# Substitutions in a minibinder directed at a Bacillus sporulation protein

The surface covered by this 63-residue minibinder consists mainly of β-strands, with an adjoining loop, on a sporulation protein from Bacillus sp. HMF5848. It mixes hydrophobic side chains with threonines and charged groups. All structures and effects on binding come from a predictive model, and none is measured.

Target sequence, possibly a single domain: MMLWNYMSFSKIGTARVDLILPKDTYSPGDIIKGYYFIVGGARKQQVNRIESDFILFNQTEGTKKVIDFTTILTSKMITSAEENTFPFAFKIPFDIPFSSNDVSYYFHTRIAFHKGIESKDQDSIIIV

Starting binder: DEVDAEINPDFVIIKSNPNVKKRLDGKIYTAPDGTRYAYVLLIEKTKDGKLVPRLYEFKLKKQ

Predicted structure:
């Protein structure tokens, strides 16, 4: 009983975004083709932007660097619980190091609505 | 040096290039005649290494 009361006070009715990739392992120079999967929240909302940053995290230095990014601009209205997709394509740069114990890569994705409400997602990949 | 974009009727994909370092904002606006435009504000690195804002306008295709 306590669990669903807790869920009632959290982000109930918040729209969700998920970046869907065909695999988790790539090489420099590859083109990733996937899609964004969006599920509408409790209310109709206008999507303004879907943004993904490709980030290198150096675990030894504790540092993050945005290597590159992609952005979708739209004014699509997404109704309650509606499922929607947008295309994702990203070229992995040629001049990046392979994944290692010290170097990891991920996409940080966010969706921005007209009123500024955001939903976020992270997707790790391995560069070989 | 130019921002790469894929123009569609309902959305625009903005792709980075080596000179684009950050994105600040972006929106689609509809003009009074119904024409839709995407505006994106980016931070770009100039050839002399300075970071400057640039505003780009893309006209969306008709349906």
């Amino acid at each position: 009983m306590m669990l669903w009361n807790y869920m009632s006070f959290s982000k109930i009715g918040t729209a969700r975004v998920d970046l869907i990739l065909p695999k988790d392992t790539y090489s420099p120079g590859d083109i990733i083709k996937g899609y964004y999967f969006i599920v509408g929240g409790a209310r109709k909302q206008q999507v303004n932007r879907i943004e993904s940053d490709f980030i290198l995290f150096n675990q030894t230095e504790g540092t993050k660097k945005v290597i590159d990014f992609t952005t979708i601009l739209t004014s699509k209205m997404i109704t309650s619980a509606e499922e929607n997709t947008f295309p994702f394509a990203f070229k992995i740069p040629f001049d990046i190091p392979f994944s290692s114990n010290d170097v990891s890569y991920y996409f940080h994705t966010r969706i921005a609505f007209h009123k500024g409400i955001e939903s976020k997602d992270q997707d790790s990949i391995i560069i070989v | 040096d130019e921002v790469d974009a894929e123009i569609n009727p309902d959305f625009v994909i903005i792709k980075s290039n080596p000179n684009v370092k950050k994105r600040l904002d972006g929106k689609i606006y509809t003009a009074p005649d119904g024409t839709r435009y995407a505006y994106v504000l980016l931070i770009e690195k100039t050839k002399d290494g300075k970071l400057v804002p640039r505003l780009y306008e893309f006209k969306l295709k008709k349906q």

Initially, binder Val12 and Ile14 pair through backbone hydrogen bonds with target Leu73 and Thr71, respectively. Each variant substitutes binder residues and is compared with the incumbent, the best design so far.

## 1. Positions 7, 28 and 54

Valine in place of both Ile7 and Arg54, with leucine in place of Ile28, is predicted to weaken binding. Only Ile28 has steady target contacts beforehand, resting against Leu73 and Thr74. The variant cannot be placed reliably, so the cause is unresolved and the starting design remains the incumbent.

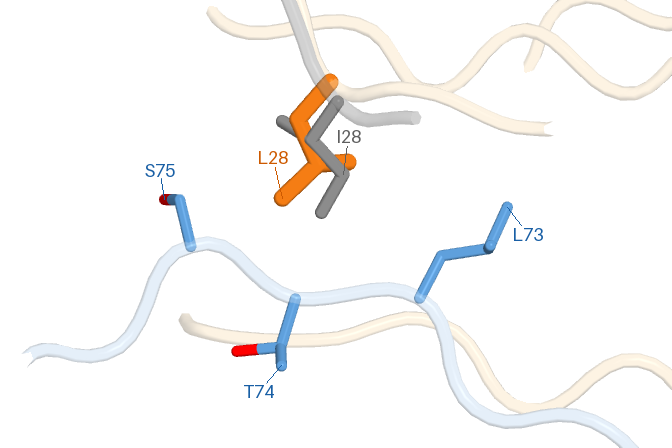
Leucine in place of Ile28 near target Leu73, Thr74 and Ser75, with the old side chain gray, the new orange and target residues blue. Only one of the repeated predictions is pictured each time, with dashes for its possible hydrogen bonds; the text goes by what most predictions agree on, which may be fewer bonds.

## 2. Positions 21 and 23

With arginine in place of Lys21 and leucine in place of Arg23, predicted binding weakens. Lys21 only grazes target Phe69, whereas Arg23 forms salt bridges with target Glu51 and Asp53 and a hydrogen bond to Thr71. Leucine cannot supply these, which may matter in this background, although no dependable arrangement emerges to confirm it.

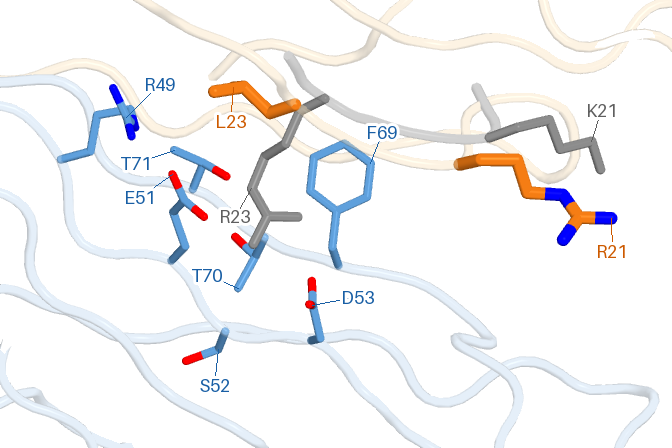
Leucine in place of Arg23 and arginine in place of Lys21, with target Glu51, Asp53, Phe69 and Thr71.

## 3. Positions 11 and 25

Tyrosine in place of Phe11 and glycine in place of Asp25 are predicted to strengthen binding. Tyrosine keeps an aromatic ring against target Ile72, Thr74, Phe86 and Pro87. Glycine gives up the salt bridge to target Arg49, while binder Arg23 gains a hydrogen bond to the backbone of target Thr70. The salt bridge thus appears dispensable, though neither substitution can be credited alone. This variant becomes the incumbent.

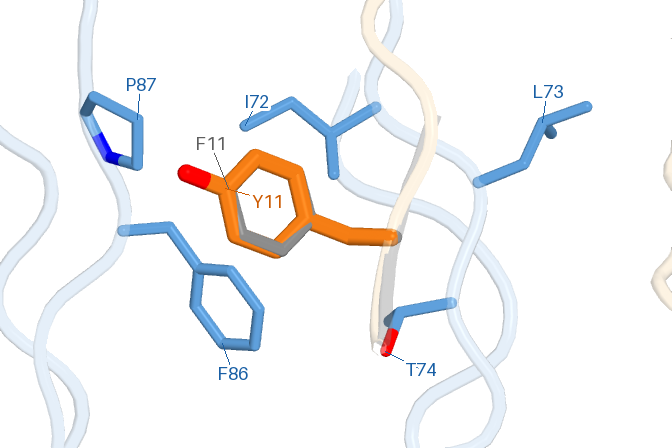
Tyrosine in place of Phe11, with target Ile72, Thr74, Phe86 and Pro87.

## 4. Positions 36, 38 and 40

Glutamate in place of Arg36, serine in place of Ala38 and phenylalanine in place of Val40 greatly weaken predicted binding, leaving the binder's position uncertain. Glutamate cannot donate a hydrogen bond to target Ser75 as Arg36 can. The other substitutions bring polarity and bulk beside target Leu73, which may suit neither.

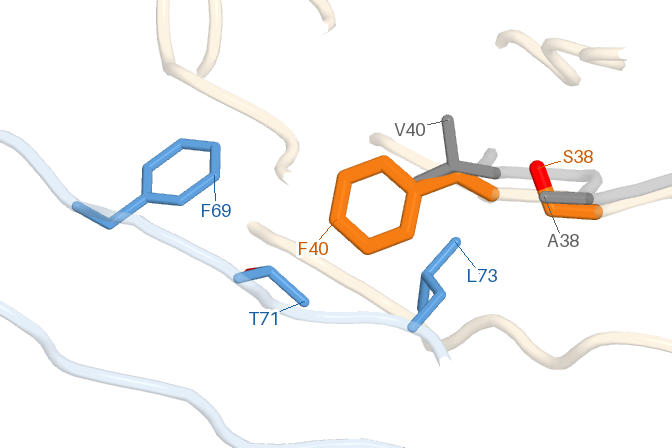
Phenylalanine in place of Val40 and serine in place of Ala38, with target Phe69, Thr71 and Leu73.

## 5. Positions 26 and 28

Phenylalanine in place of Gly26, with leucine in place of Ile28, is predicted to weaken binding sharply. Gly26 lies just within reach of target Arg49 and Leu73, where a ring may not fit. Without a trustworthy model of the complex, crowding remains an inference.

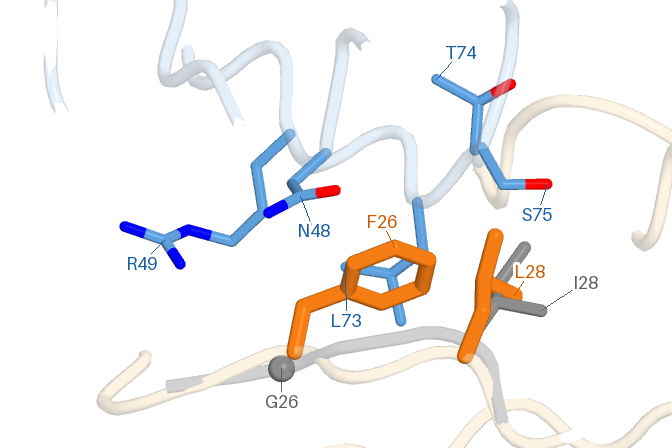
Phenylalanine in place of Gly26 and leucine in place of Ile28, overlaid on the earlier pose near target Arg49 and Leu73.

## 6. Positions 11 and 28

Serine in place of Tyr11 and arginine in place of Ile28 bring a large predicted weakening of binding. Serine is too small to cover target Ile72, Phe86 and Pro87, and arginine puts charge near target Leu73. Either could explain why no convincing complex forms.

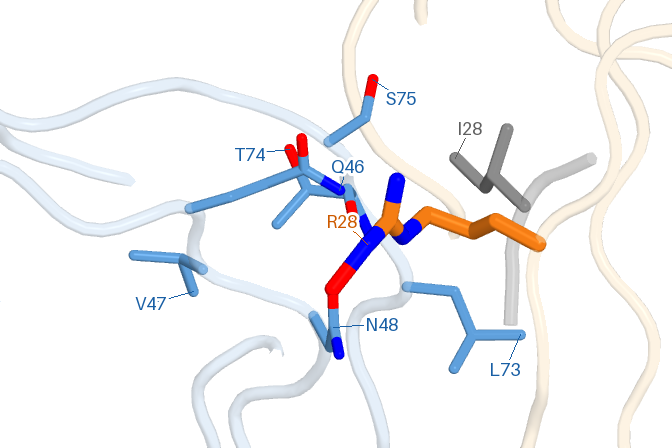
Arginine in place of Ile28, with target Leu73, Thr74 and Ser75.

## 7. Positions 12 and 28

Leucine in place of Val12 and tyrosine in place of Ile28 are predicted to weaken binding severely, and the docking is unreliable. Both original residues meet target Leu73. Leucine favors strand geometry less than valine does, and tyrosine may be too bulky here.

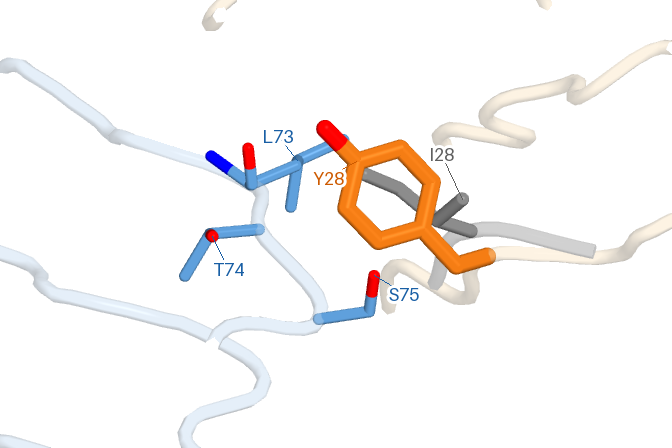
Tyrosine in place of Ile28, overlaid on the earlier pose beside target Leu73, Thr74 and Ser75.

## 8. Positions 14 and 26

Given valine in place of Ile14 and isoleucine in place of Gly26, predicted binding weakens greatly. Besides its backbone pairing, Ile14 lies against target Thr71 and Leu73. Valine could loosen that packing and Ile26 could crowd Leu73, but the complex is too uncertain to distinguish these possibilities.

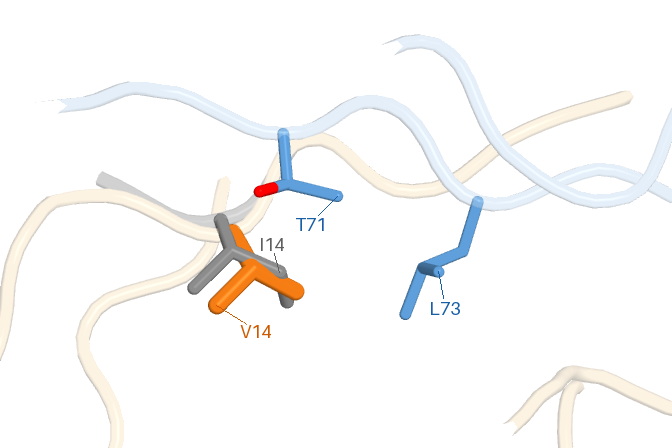
Valine in place of Ile14, with target Thr71 and Leu73.

## 9. Positions 23 and 28

Threonine in place of Arg23 and histidine in place of Ile28 are predicted to weaken binding markedly, with no clear placement. Threonine may be too short to reproduce arginine's packing on target Phe69, and histidine offers target Leu73 a more polar partner.

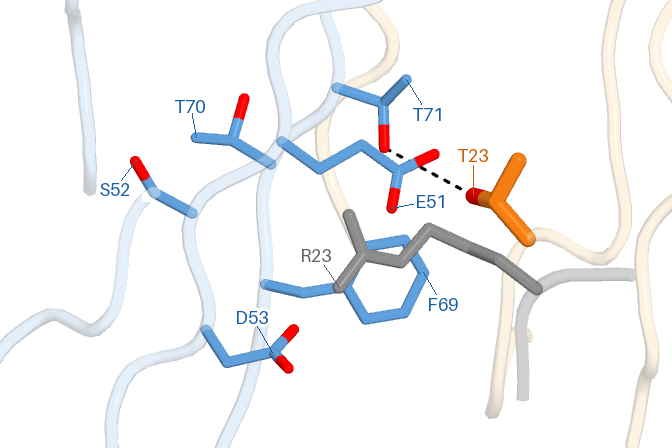
Threonine in place of Arg23, with target Glu51, Asp53, Phe69 and Thr71.

## 10. Positions 23 and 27

Leucine in place of Arg23, with glutamate in place of Lys27, is predicted to strengthen binding. Leucine surrenders the salt bridge to target Asp53 and the hydrogen bonds to Thr70 and Thr71, but lies against Phe69 and Thr71. Glu27 still brushes target Leu73 and loses lysine's faint contact with target His114.

Binder Ser16 now pairs with the backbone of target Phe69, and binder Lys15 rests on target Thr70 and bonds to the Ala89 backbone. Binder Ile14 and Val20 lose packing on target Thr71 and Phe69, respectively. The longer strand pairing may outweigh these losses. Since Leu23 also occurs in variant 2, its effect appears to depend on the accompanying sequence. This is the new incumbent.

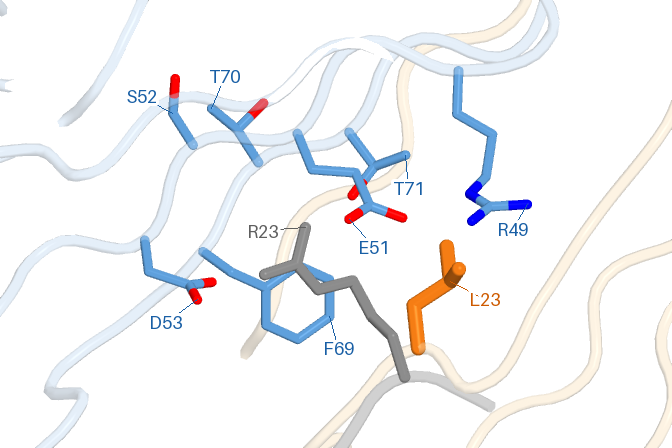
Leucine in place of Arg23, with target Glu51, Asp53, Phe69 and Thr71.

## 11. Positions 22 and 36

Glycine in place of Lys22 and alanine in place of Arg36 leave predicted binding much weaker and the orientation unresolved. Lys22 scarcely reaches target Phe69, but glycine could destabilize its strand. Alanine removes the side chain that bonds to target Ser75.

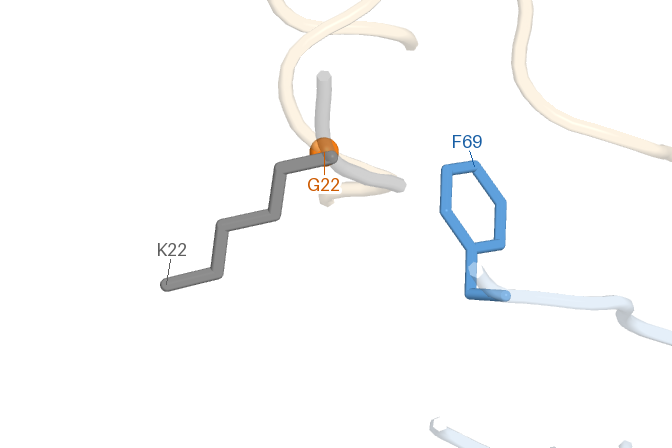
Glycine in place of Lys22, with target Phe69.

## 12. Positions 13 and 15

Valine in place of Ile13 and arginine in place of Lys15 strengthen predicted binding. Val13 keeps light contact with target Thr70 through Ile72 but no longer reaches Pro87. Arg15 makes only glancing contacts, losing lysine's packing on target Thr70 and its bond to Ala89. The contacts do not explain the gain. Both substitutions are carried forward.

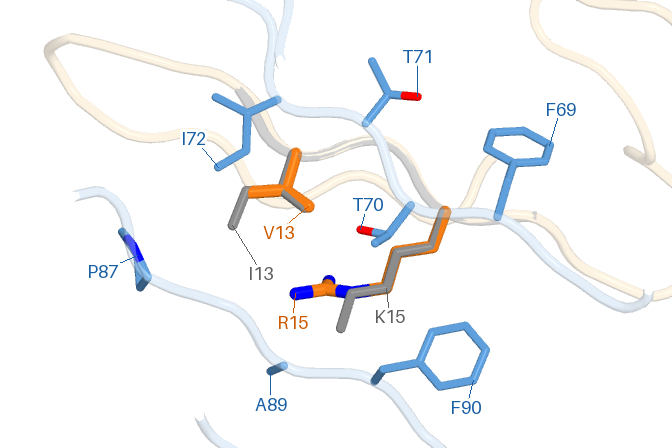
Arginine in place of Lys15 and valine in place of Ile13, with target Thr70, Ile72, Pro87 and Ala89.

## 13. Positions 11, 22 and 36

Alanine in place of Tyr11, phenylalanine in place of Lys22 and tyrosine in place of Arg36 are predicted to weaken binding greatly. Positions 22 and 36 touch the incumbent's target only lightly, so losing the ring against target Phe86 and Pro87 is a plausible cause. No reliable structure results.

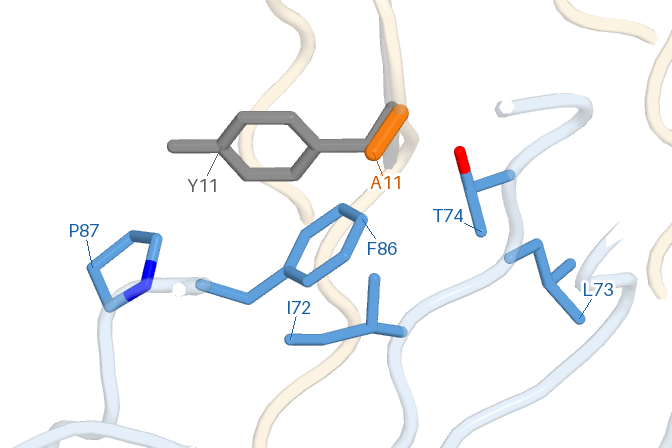
Alanine in place of Tyr11, with target Ile72, Thr74, Phe86 and Pro87.

## 14. Positions 12, 16 and 22

Predicted binding weakens steeply with alanine in place of Val12, proline in place of Ser16 and methionine in place of Lys22. Proline lacks both the hydroxyl and the backbone NH available to serine for bonding with target Asp68 and Phe69. Alanine may also loosen the strand opposite target Leu73. The resulting placement is doubtful.

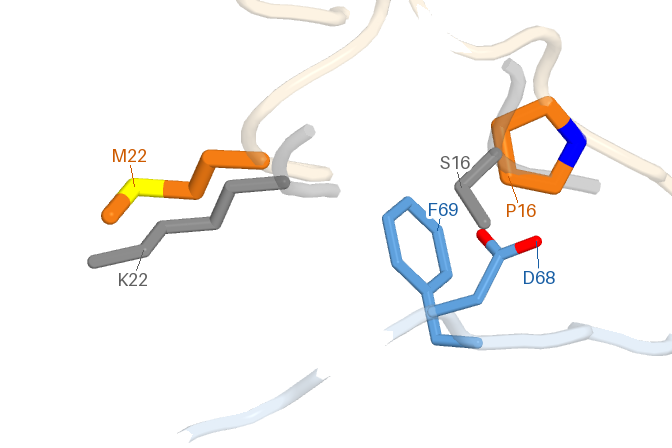
Proline in place of Ser16 and methionine in place of Lys22, with target Asp68 and Phe69.

## 15. Positions 21, 28 and 44

Arginine in place of Lys21, leucine in place of Ile28 and valine in place of Glu44 are predicted to strengthen binding. Arg21 grazes target Ile67 as well as Phe69, Leu28 preserves packing on target Leu73, Thr74 and Ser75, and position 44 still has no steady contact. These small differences hardly explain the gain, but they show that Arg21 and Leu28 can be accommodated despite variants 1, 2 and 5. This variant becomes the incumbent.

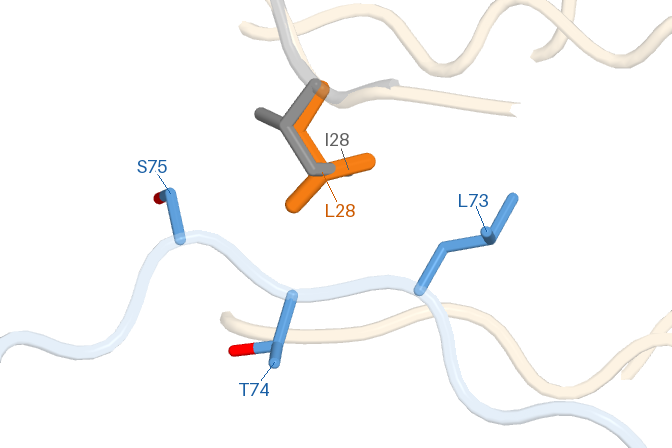
Leucine in place of Ile28, with target Leu73, Thr74 and Ser75.

## 16. Positions 11 and 26

Alanine in place of Tyr11, with isoleucine in place of Gly26, is predicted to weaken binding drastically. No credible complex emerges. The pair removes the ring from target Phe86 and Pro87 while adding bulk near target Arg49 and Leu73, and either could be responsible.

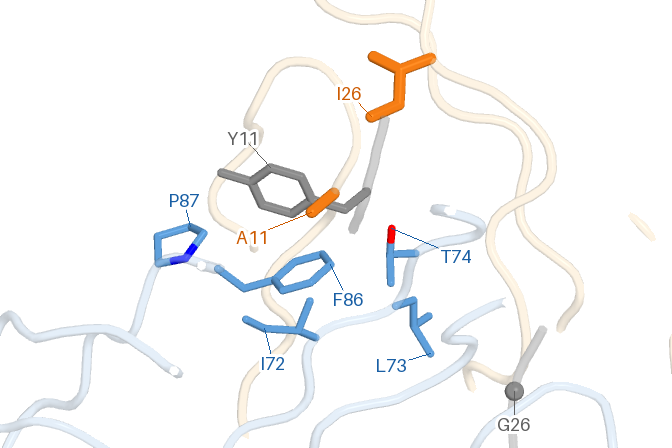
Alanine in place of Tyr11 and isoleucine in place of Gly26, with target Ile72, Thr74, Phe86 and Pro87.

## 17. Positions 15, 22 and 23

With lysine in place of Arg15, methionine in place of Lys22 and proline in place of Leu23, predicted binding is far weaker and the pose undetermined. Arg15 now rests on target Thr70, but lysine has served there before. Proline is a likelier cause, since it disrupts strands and displaces the leucine covering target Phe69 and Thr71.

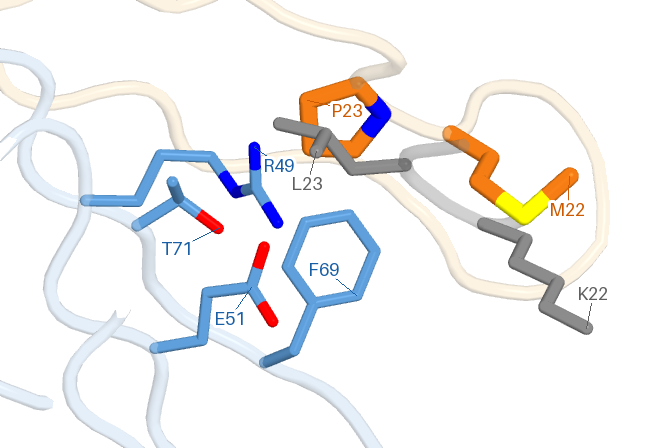
Proline in place of Leu23 and methionine in place of Lys22, with target Arg49, Glu51, Phe69 and Thr71.

## 18. Positions 25 and 26

Glutamine in place of Gly25 and leucine in place of Gly26 are predicted to weaken binding greatly. Neither new residue holds a target contact, and the binder shifts. Its Ser16 and Leu23 lose contacts with target Phe69. New packing of binder Pro18 on target Phe69 and binder Ile14 on target Leu73, plus a bond from the binder Val20 backbone to target Arg49, apparently fails to compensate. The glycines may permit a close approach or a backbone shape that larger residues resist.

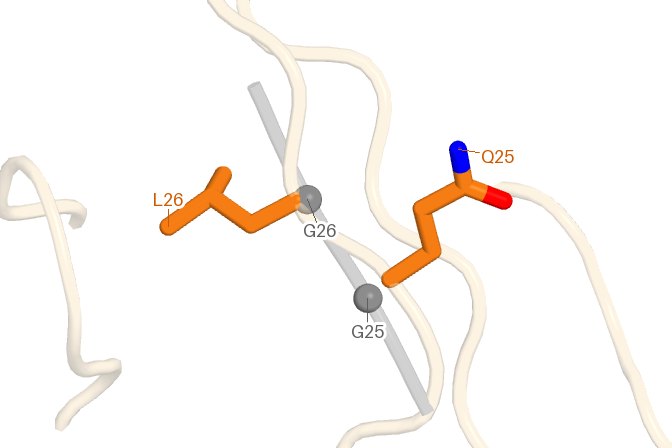
Leucine in place of Gly26 and glutamine in place of Gly25, with the old binder overlaid on the new pose and no target residue near enough to draw.

## The resulting design

Variant 15 is the best overall, with a confidently modelled interface and predicted binding far stronger than at the start. It carries Tyr11, Val13, Arg15, Arg21, Leu23, Gly25, Glu27, Leu28 and Val44.

Final binder: DEVDAEINPDYVVIRSNPNVRKLLGGELYTAPDGTRYAYVLLIVKTKDGKLVPRLYEFKLKKQ

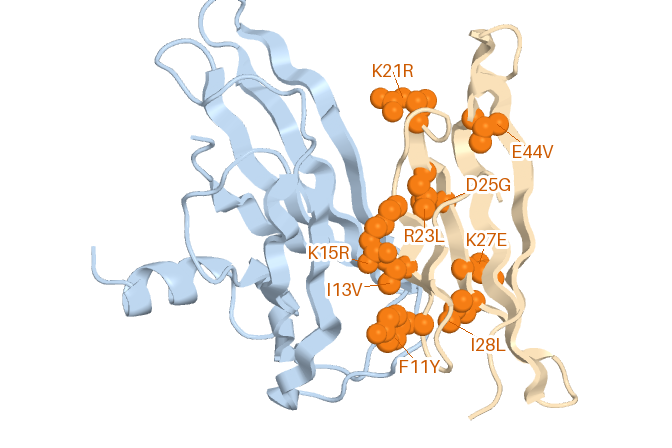
The final complex, with the target pale blue, the binder pale orange and side chains that differ from the start shown as orange spheres.

## What the target favors

The predictions favor a binder that pairs with the target's strand, joining binder Val12, Ile14 and Ser16 to the backbone of target Leu73, Thr71 and Phe69. Around this pairing, they favor an aromatic ring at position 11 against target Ile72, Phe86 and Pro87, leucine at 23 over target Phe69 and Thr71, and an aliphatic residue at 28 beside target Leu73, which binder Val40 also meets. Binder Ser16 and Arg36 supply hydrogen bonds to target Asp68 and Ser75, while the initial salt bridges appear unnecessary.

The predictions disfavor small residues at 11, proline at 16 or 23, anything larger than glycine at 26, and aromatic or charged residues at 28. Because every variant combines substitutions, these preferences are inferences and may depend on the surrounding sequence.